# Side-chain swaps in a nanobody against an MmcQ/YjbR family protein

The target is the MmcQ/YjbR family DNA-binding protein of *Stomatobaculum longum*.

Target sequence: MTRQELFVLAQQKYGTAPEYPWQDDNAVLRRKDNEKWYAVVLKVAASKLGLTETGEIELLNVKCDPVLLASLRTQAGYFPAYHMNKEKWLSVCLGAPALDAAIADLLALSYELTGPKKRG

Starting nanobody, numbered sequentially like the target: QVQLVESGGGLVQPGRSLRLSCAASGYSIRIIDMAWYRQAPGKQRELVASIDPRGGTNYADSVKGRFTISRDNGKNTVYLQMNSLKPEDTAVYYCNVADTEYWGQGTQVTVSS

The two are predicted to dock like this:
Amino acid sequence: MTRQELFVLAQQKYGTAPEYPWQDDNAVLRRKDNEKWYAVVLKVAASKLGLTETGEIELLNVKCDPVLLASLRTQAGYFPAYHMNKEKWLSVCLGAPALDAAIADLLALSYELTGPKKRG
Amino acid sequence: QVQLVESGGGLVQPGRSLRLSCAASGYSIRIIDMAWYRQAPGKQRELVASIDPRGGTNYADSVKGRFTISRDNGKNTVYLQMNSLKPEDTAVYYCNVADTEYWGQGTQVTVSS
């Protein structure tokens, strides 16, 4: 899934467009109702992720529950969150079609987890 | 590079006021929650106040009615107005971009007679 495909999916499902608070290509998707961030797309040098390849990799940061986060962050294509709170967020590589279904599911989970709190 | 620089700390007597500032650079604060945390010696860092992009605020019970968080998006700066200071408020105060690893270096607030 590419960054462009991700933004199309987010627009279709949630009606949101990317915003750019770093004044570069790094992007944020936030909910319209409460303005909470549910996705962050970052370009990261591969070397900063401990990889031997050169150049930049695009990462999607999503909010994730603790059990799933702990299970995934050691698997291929997943990393401890880059720049986001590593106890609540997970990084997943963009650009690999094999991860498309997982990315769609993780995006939906992050959107759900960032929803408005229930008022008692 | 994202930098958060706190200022405005100092030594004050109980009952006095201080205003802390957190100036952000390399990052627009307009679309994210901003927060103040504090850490007293020998204690864990605790949330003091937060402010969302719409100006909605949340406070720790220990500071409600005495502290006010505010933001000035035009100056890319967040403030903490601290009134009626108590010795229990003594701590290093840190600014944070919520849910991120972006932290300031902290500013010391000491309240003693």
């Amino acid at each position: 899934m590419t960054r462009q495909e991700l933004f199309v999916l987010a627009q279709q499902k949630y009606g949101t467009a990317p915003e750019y608070p770093w004044q570069d290509d790094n992007a944020v998707l936030r909910r319209k109702d409460n303005e909470k961030w549910y996705a962050v797309v970052l370009k990261v040098a591969a070397s900063k992720l401990g990889l031997t390849e050169t150049g930049e990799i695009e990462l999607l940061n999503v909010k994730c529950d603790p059990v799933l986060l702990a299970s995934l962050r050691t698997q291929a294509g997943y990393f401890p969150a880059y720049h986001m709170n590593k106890e609540k967020w997970l990084s997943v590589c963009l650009g690999a079609p094999a991860l498309d279904a997982a990315i769609a599911d993780l995006l939906a989970l992050s959107y759900e987890l960032t929803g408005p709190k229930k008022r008692g | 590079q994202v930098q958060l620089v706190e200022s405005g700390g100092g030594l004050v007597q109980p009952g006095r006021s201080l205003r802390l500032s957190c100036a952000a650079s390399g990052y627009s604060i307009r679309i994210i929650d901003m927060a103040w945390y504090r850490q007293a010696p020998g204690k864990q860092r605790e949330l003091v106040a937060s402010i969302d992009p719409r100006g909605g605020t949340n406070y720790a019970d220990s500071v409600k009615g005495r502290f006010t968080i505010s933001r000035d998006n035009g100056k890319n700066t967040v403030y903490l107005q601290m009134n009626s200071l108590k010795p229990e408020d003594t701590a290093v105060y840190y600014c944070n971009v919520a849910d991120t690893e972006y932290w300031g270096q902290g500013t010391q607030v000491t309240v003693s007679s």

Every structure and every change in binding described here comes from computation, not from measurement.

## Alanine in place of Ile31 and aspartate in place of Glu101

With alanine in place of Ile31 and aspartate in place of Glu101, the nanobody's predicted grip on the target loosens greatly. In the starting design, Ile31 in CDR1 rests against the target's Glu19, Pro21, Arg30 and Trp37. Glu101 in CDR3 forms a backbone hydrogen bond with target His83 and a salt bridge with target Lys86. Shorter side chains may fail to reach these partners, but the variant cannot be placed reliably on the target, and neither swap can be blamed alone.

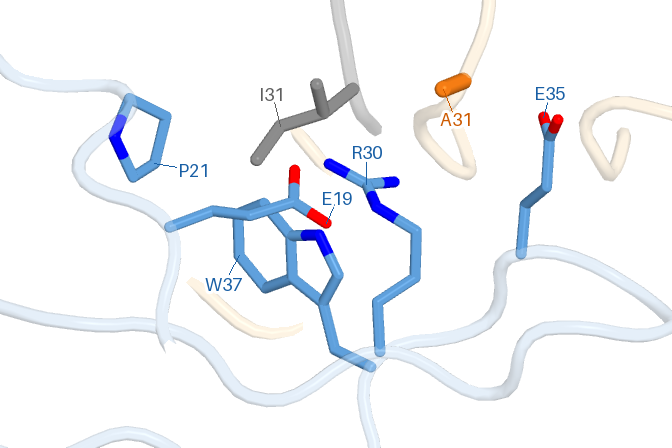
Alanine in place of Ile31 near target Glu19, Pro21, Arg30 and Trp37, with the old side chain gray, the new one orange and target residues blue. Only one of the repeated predictions is pictured each time, with dashes for its possible hydrogen bonds; the text goes by what most predictions agree on, which may be fewer bonds.

## Leucine in place of Ile31

With leucine in place of Ile31, predicted binding weakens. Leucine matches isoleucine in size and hydrophobicity but branches farther from the backbone, so it may fit less well around target Pro21. No dependable model of the complex is available to check this, and the starting design remains the best so far.

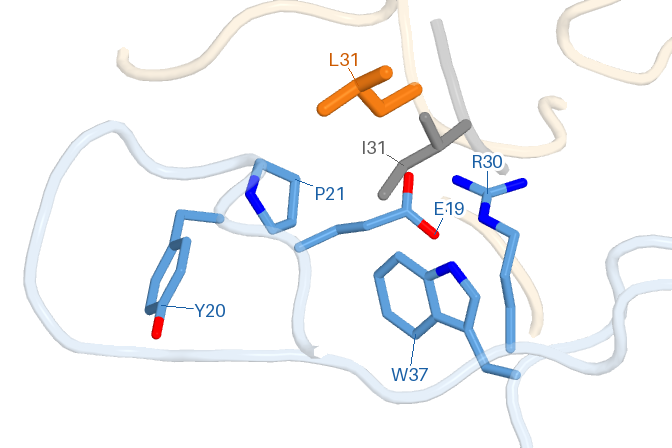
Leucine in place of Ile31, beside target Glu19, Tyr20, Pro21, Arg30 and Trp37.

## Threonine in place of Pro53

Threonine in place of Pro53 seems, by prediction, favorable to binding. Proline at this CDR2 position only grazes the target's Arg30 and Glu35, whereas threonine, which carries a hydroxyl, hydrogen-bonds to Glu35. That bond plausibly outweighs the losses elsewhere: binder Tyr27 leaves target Pro21, binder Ile31 stops packing against target Trp37, and binder Tyr102 loses its hydrogen bond to target Trp22. The swap is carried forward.

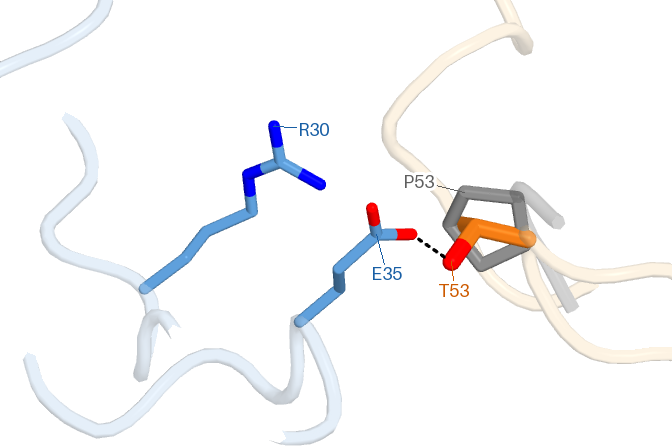
Threonine in place of Pro53, with target Arg30 and Glu35.

## Isoleucine in place of Tyr27 and tyrosine in place of Ile31

Putting isoleucine in place of Tyr27 and tyrosine in place of Ile31 seems to help predicted binding a great deal. Where Tyr27 touches only Trp22 of the target, Ile27 lies against Pro21 as well. Tyr31 keeps isoleucine's contacts with target Glu19 and Pro21 and its backbone hydrogen bond to target Trp37, but gives up target Arg30. Binder Tyr102 also regains its hydrogen bond to target Trp22.

Moving the aromatic ring along CDR1 may fit the loop more closely around the target's proline and tryptophan rings. The swaps share the credit, and both enter the best design so far.

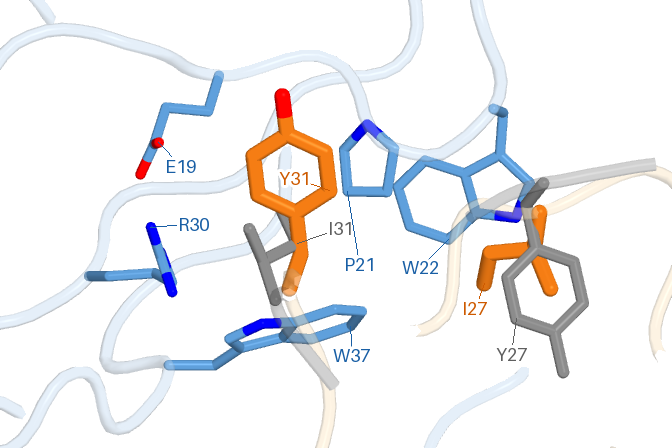
Isoleucine in place of Tyr27 and tyrosine in place of Ile31, among target Glu19, Pro21, Trp22, Arg30 and Trp37.

## Phenylalanine in place of Asp99

The prediction for phenylalanine in place of Asp99 is that binding deteriorates sharply. Either residue at this CDR3 position makes a backbone hydrogen bond with target Asn85, so the contacts do not explain the loss. Charge might: Asp99 forms salt bridges with target Lys63 and Lys88 in the starting design, and may still be attracted to them without direct contact. Aspartate stays.

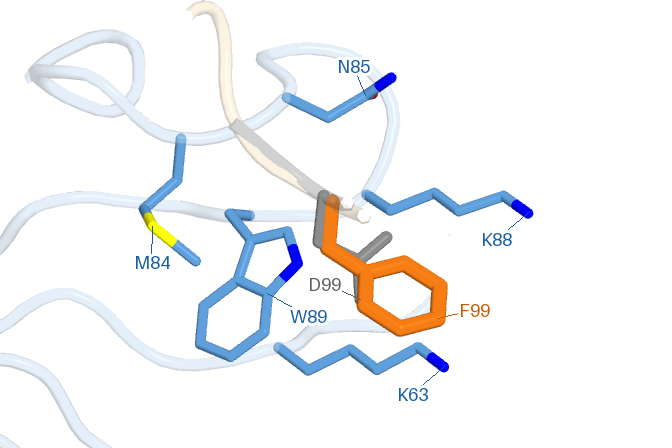
Phenylalanine in place of Asp99, near target Lys63, Met84, Asn85, Lys88 and Trp89.

## Tyrosine in place of Thr53

Introduced into the best design so far, tyrosine in place of Thr53 greatly loosens predicted binding. Thr53 hydrogen-bonds to target Glu35, while the variant yields no trustworthy bound arrangement. Tyrosine also has a hydroxyl, but holds it at the far end of a rigid ring, probably too far out to make the same bond. Threonine is retained.

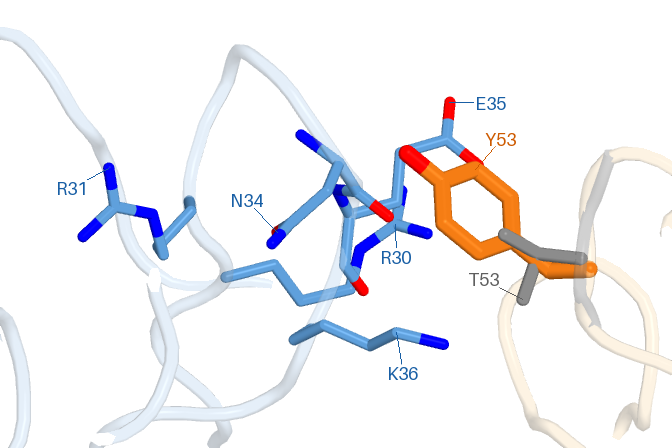
Tyrosine in place of Thr53, overlaid on the earlier design's pose near target Arg30, Asn34, Glu35 and Lys36.

## Serine in place of Ile32

With serine in place of Ile32, the modelled grip on the target tightens. Serine at this CDR1 position still touches target Trp37, as isoleucine does, and the binder's Thr100 now reaches the same tryptophan. A reasonable inference is that the smaller side chain leaves room for CDR3 to settle against the ring. Ser32 joins the best design so far.

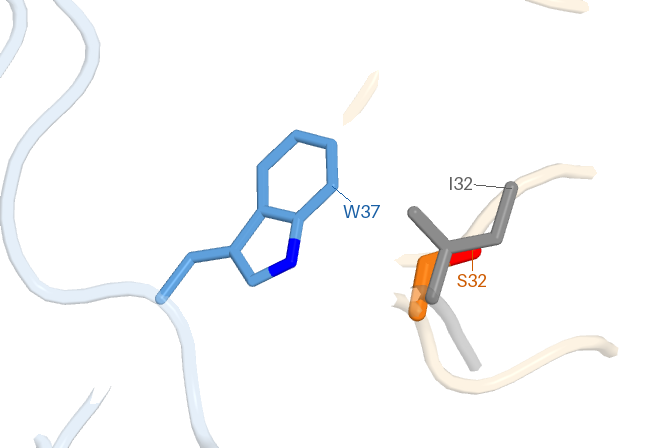
Serine in place of Ile32, beside target Trp37.

## Tyrosine in place of Asp99

With tyrosine in place of Asp99, computed binding weakens. Asp99 by now lies against target Trp89 in addition to making its backbone hydrogen bond with target Asn85. Tyrosine does the same, leaving the result unexplained by contacts. As with phenylalanine, the cost may lie in lost negative charge or added bulk, and the swap is dropped.

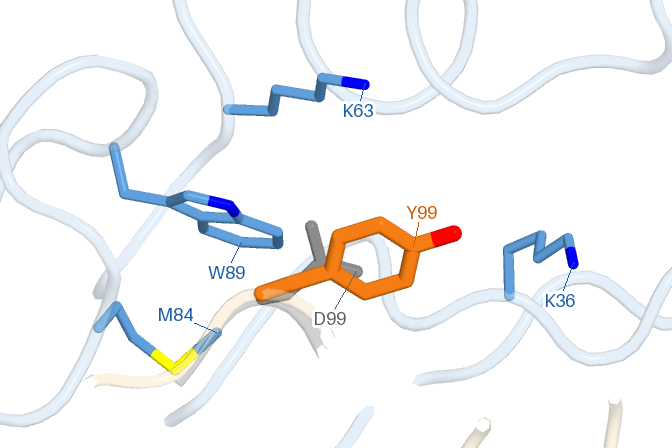
Tyrosine in place of Asp99, with target Lys36, Lys63, Met84 and Trp89.

## Valine in place of Thr100

Valine in place of Thr100 appears unfavorable to predicted binding. Valine has nearly the shape of threonine, with a methyl replacing the hydroxyl, and it preserves the contacts with target Trp37 and Met84. The differences arise nearby in CDR3, where Tyr102 stops packing against target Trp22 and His83, and Asp99 gains a salt bridge with target Lys63. Threonine may help to hold the loop so that Tyr102 sits well, and it is kept.

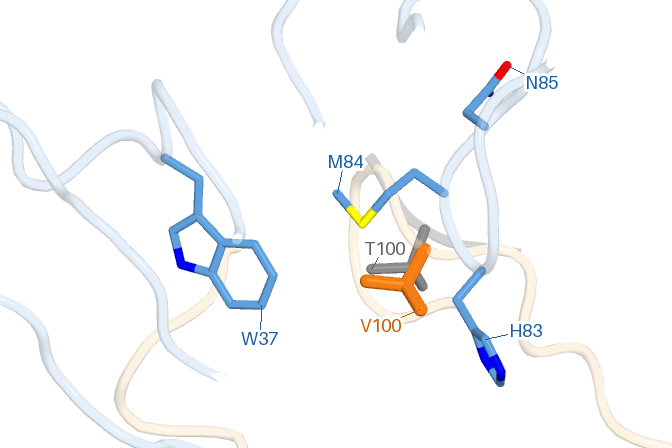
Valine in place of Thr100, near target Trp37, His83, Met84 and Asn85.

## Tyrosine in place of Ile27 and alanine in place of Tyr31

Combining tyrosine in place of Ile27 with alanine in place of Tyr31 seems to hurt modelled binding. Tyr27 adds target Trp37 to the contacts with Pro21 and Trp22. Ala31 keeps its backbone hydrogen bond and its contact with target Pro21, but loses target Glu19. Meanwhile, binder Asp99 trades packing against target Trp89 for a salt bridge with Lys63. Reduced coverage by alanine may contribute, although the swaps cannot be separated. Neither is kept.

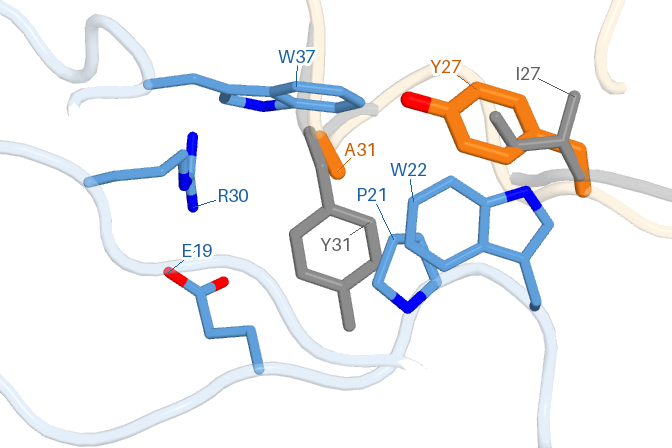
Tyrosine in place of Ile27 and alanine in place of Tyr31, with target Glu19, Pro21, Trp22 and Trp37.

## Serine in place of Gly56

For serine in place of Gly56, the upshot is that predicted binding holds about steady. Neither residue at this CDR2 position makes lasting contact with the target, so a small added side chain presumably has little to gain or disturb. The best design so far keeps glycine.

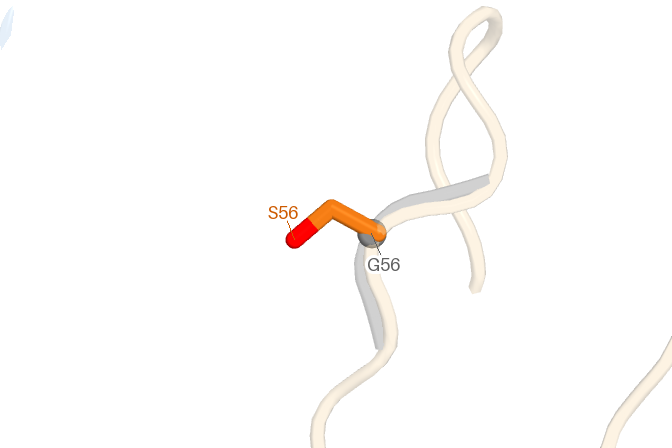
Serine in place of Gly56, with no target residue close enough to be drawn.

## Phenylalanine in place of Tyr31 and isoleucine in place of Arg54

Built into the best design so far, phenylalanine in place of Tyr31 and isoleucine in place of Arg54 loosen computed binding severely. Arg54 in CDR2 forms a salt bridge with target Glu35 and hydrogen-bonds to the backbone of the target's Lys32 and Asp33. An isoleucine side chain can do neither, whereas phenylalanine removes only a hydroxyl from Tyr31. Losing arginine is therefore the likelier cause, but the swaps are not tested separately and the variant has no reliable bound structure. Both are discarded.

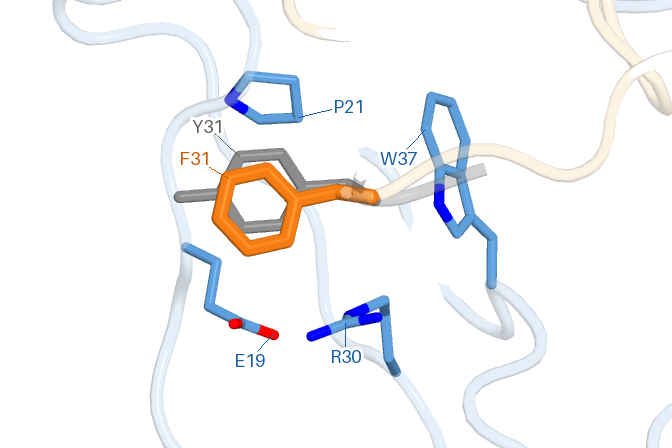
Phenylalanine in place of Tyr31, overlaid on the earlier design's pose beside target Glu19, Pro21, Arg30 and Trp37.

## Alanine in place of Tyr31 and proline in place of Thr53

With alanine in place of Tyr31 and proline in place of Thr53, the expected grip on the target loosens. Ala31 retains the backbone hydrogen bond to target Trp37 but touches the target's Arg30 instead of Glu19 and Pro21. Pro53 rests against target Glu35 without hydrogen-bonding to it. The result agrees with the earlier benefit of threonine, though alanine may add to the loss. Neither swap is carried forward.

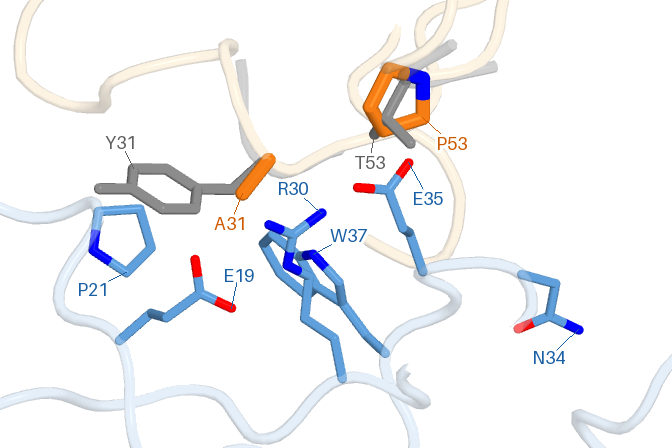
Alanine in place of Tyr31 and proline in place of Thr53, near target Glu19, Pro21, Arg30, Glu35 and Trp37.

## Isoleucine in place of both Tyr31 and Ser32

With isoleucine in place of both Tyr31 and Ser32, predicted binding weakens. Locally nothing is lost, and Ile31 even adds contact with target Arg30. In CDR3, however, Thr100 parts from target Trp37 and Asp99 from target Trp89. This fits the idea that bulk at binder position 32 hinders CDR3, although the paired swap cannot establish it. Tyr31 and Ser32 remain.

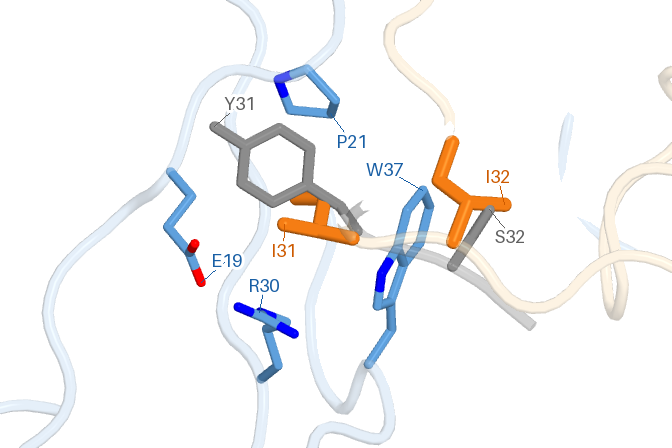
Isoleucine in place of both Tyr31 and Ser32, with target Glu19, Pro21, Arg30 and Trp37.

## Asparagine in place of Tyr31

Asparagine in place of Tyr31 seems largely inconsequential for predicted binding. Asparagine hydrogen-bonds to target Glu19, where tyrosine packs against it, and also touches target Pro21 and Arg30. The backbone hydrogen bond to target Trp37 persists, and binder Ser28 gains packing against target Pro21. Polar bonding apparently can stand in for the aromatic ring, but with no clear gain, tyrosine stays.

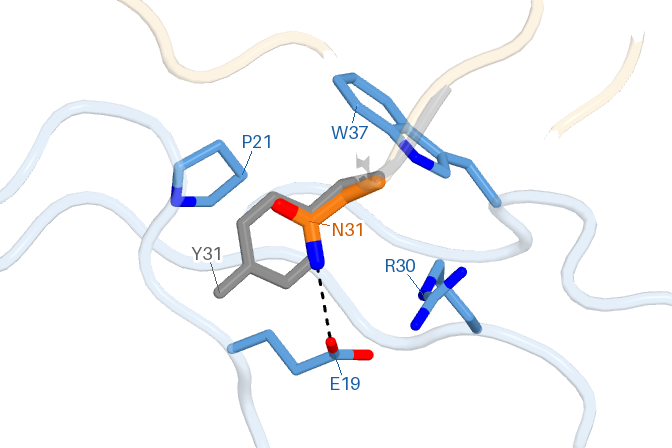
Asparagine in place of Tyr31, among target Glu19, Pro21, Arg30 and Trp37.

## Serine in place of Asp33

Serine in place of the binder's Asp33 seems to do next to nothing to computed binding. This CDR1 aspartate forms a salt bridge with target Lys36, while serine has no persistent partner. The bridge may be worth little, as often happens when pairing two charges barely repays the cost of stripping water from them. The best design so far is unchanged.

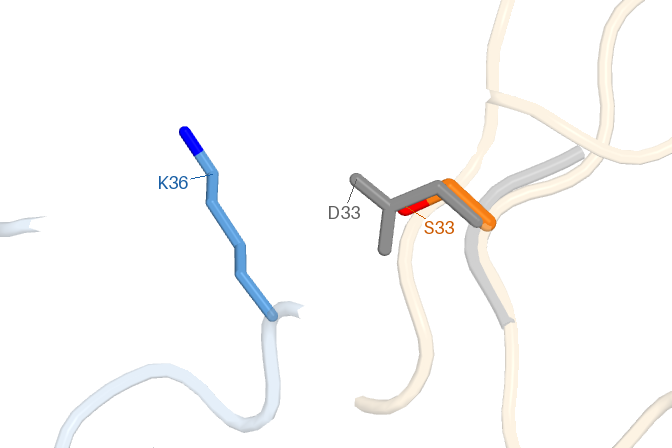
Serine in place of binder Asp33, beside target Lys36.

## Tyrosine in place of Thr53, alongside Ser32

For tyrosine in place of Thr53, now in a binder carrying Ser32, the prediction is that binding deteriorates greatly. Here tyrosine lies against target Glu35 without threonine's hydrogen bond, and the neighboring binder Arg54 loses its bond to the backbone of target Lys32. The large ring may thus both remove a polar contact and unsettle its neighbor. Threonine again stays.

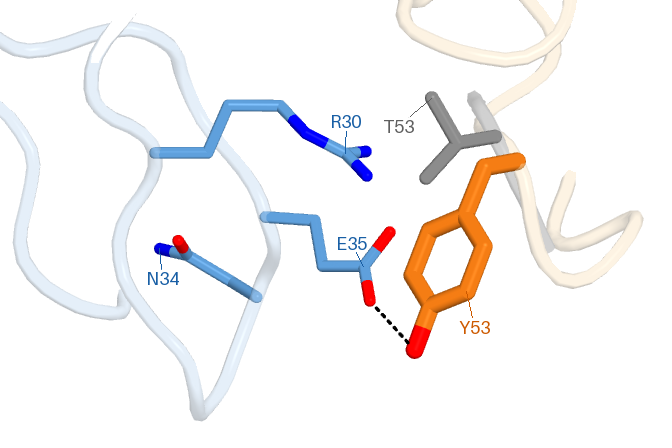
Tyrosine in place of Thr53, with target Arg30, Asn34 and Glu35.

## Tryptophan in place of Asp33 and asparagine in place of Tyr102

Engineered into the best design so far, tryptophan in place of Asp33 and asparagine in place of Tyr102 sharply loosen predicted binding. Trp33 replaces the salt bridge to target Lys36 with packing. Tyr102 hydrogen-bonds to target Trp22 and lies against both it and His83, whereas Asn102 makes no lasting contact. Binder Thr100 also loses target Trp37, although binder Asp99 gains a salt bridge with target Lys63.

Since serine is tolerated at binder position 33, losing Tyr102 is the stronger suspect, but tryptophan's bulk could also be responsible. Neither swap is adopted.

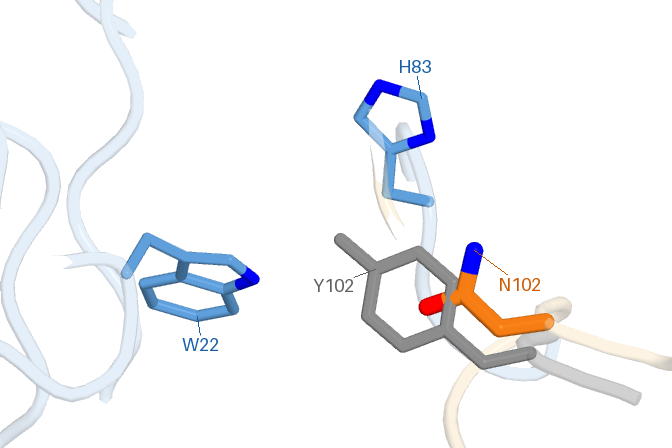
Asparagine in place of Tyr102, beside target Trp22 and His83.

## The resulting design

The best design overall has isoleucine in place of Tyr27, tyrosine in place of Ile31, serine in place of Ile32 and threonine in place of Pro53. It is predicted to bind far better than the starting nanobody, and its interface is modelled with confidence.

Final sequence: QVQLVESGGGLVQPGRSLRLSCAASGISIRYSDMAWYRQAPGKQRELVASIDTRGGTNYADSVKGRFTISRDNGKNTVYLQMNSLKPEDTAVYYCNVADTEYWGQGTQVTVSS

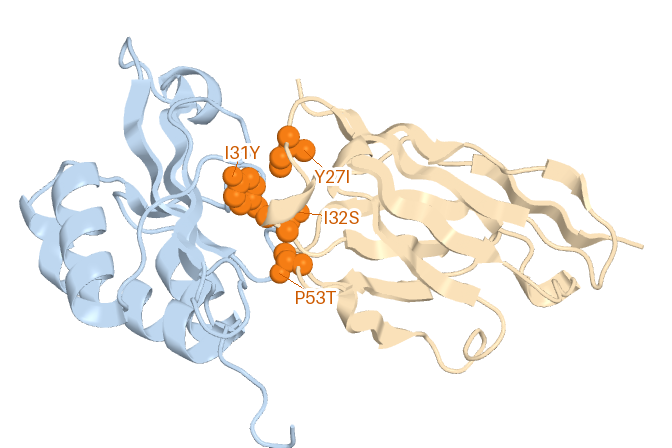
The whole final complex, with the target pale blue, the binder pale orange and side chains that differ from the start as orange spheres.

## What the target wants from a binder

In CDR1, the predictions favor close packing around target Pro21 and Trp22, supplied here by Ile27 together with Tyr31. Binder position 31 seems to depend on fit more than on hydrophobicity: asparagine does about as well as tyrosine, leucine does worse than isoleucine, and alanine appears only in paired swaps that fare worse. At position 32, small serine is preferred to isoleucine beside target Trp37.

In CDR2, they favor hydrogen-bond donors and positive charge facing target Glu35 and the nearby backbone, as provided by Thr53 and Arg54. Proline and especially tyrosine are disfavored at position 53, and a hydrophobic replacement for Arg54 is suspect.

In CDR3, they favor aspartate over aromatic residues at position 99 and threonine over valine at 100. Glu101, paired with target Lys86, and Tyr102, set against target Trp22 and His83, also look worth preserving, though both are changed only in paired swaps. Binder positions 33 and 56 accept serine with little effect. Overall, the predictions favor side chains that suit their own partners while leaving neighboring contacts intact, and they disfavor aromatic bulk at binder positions 53 and 99.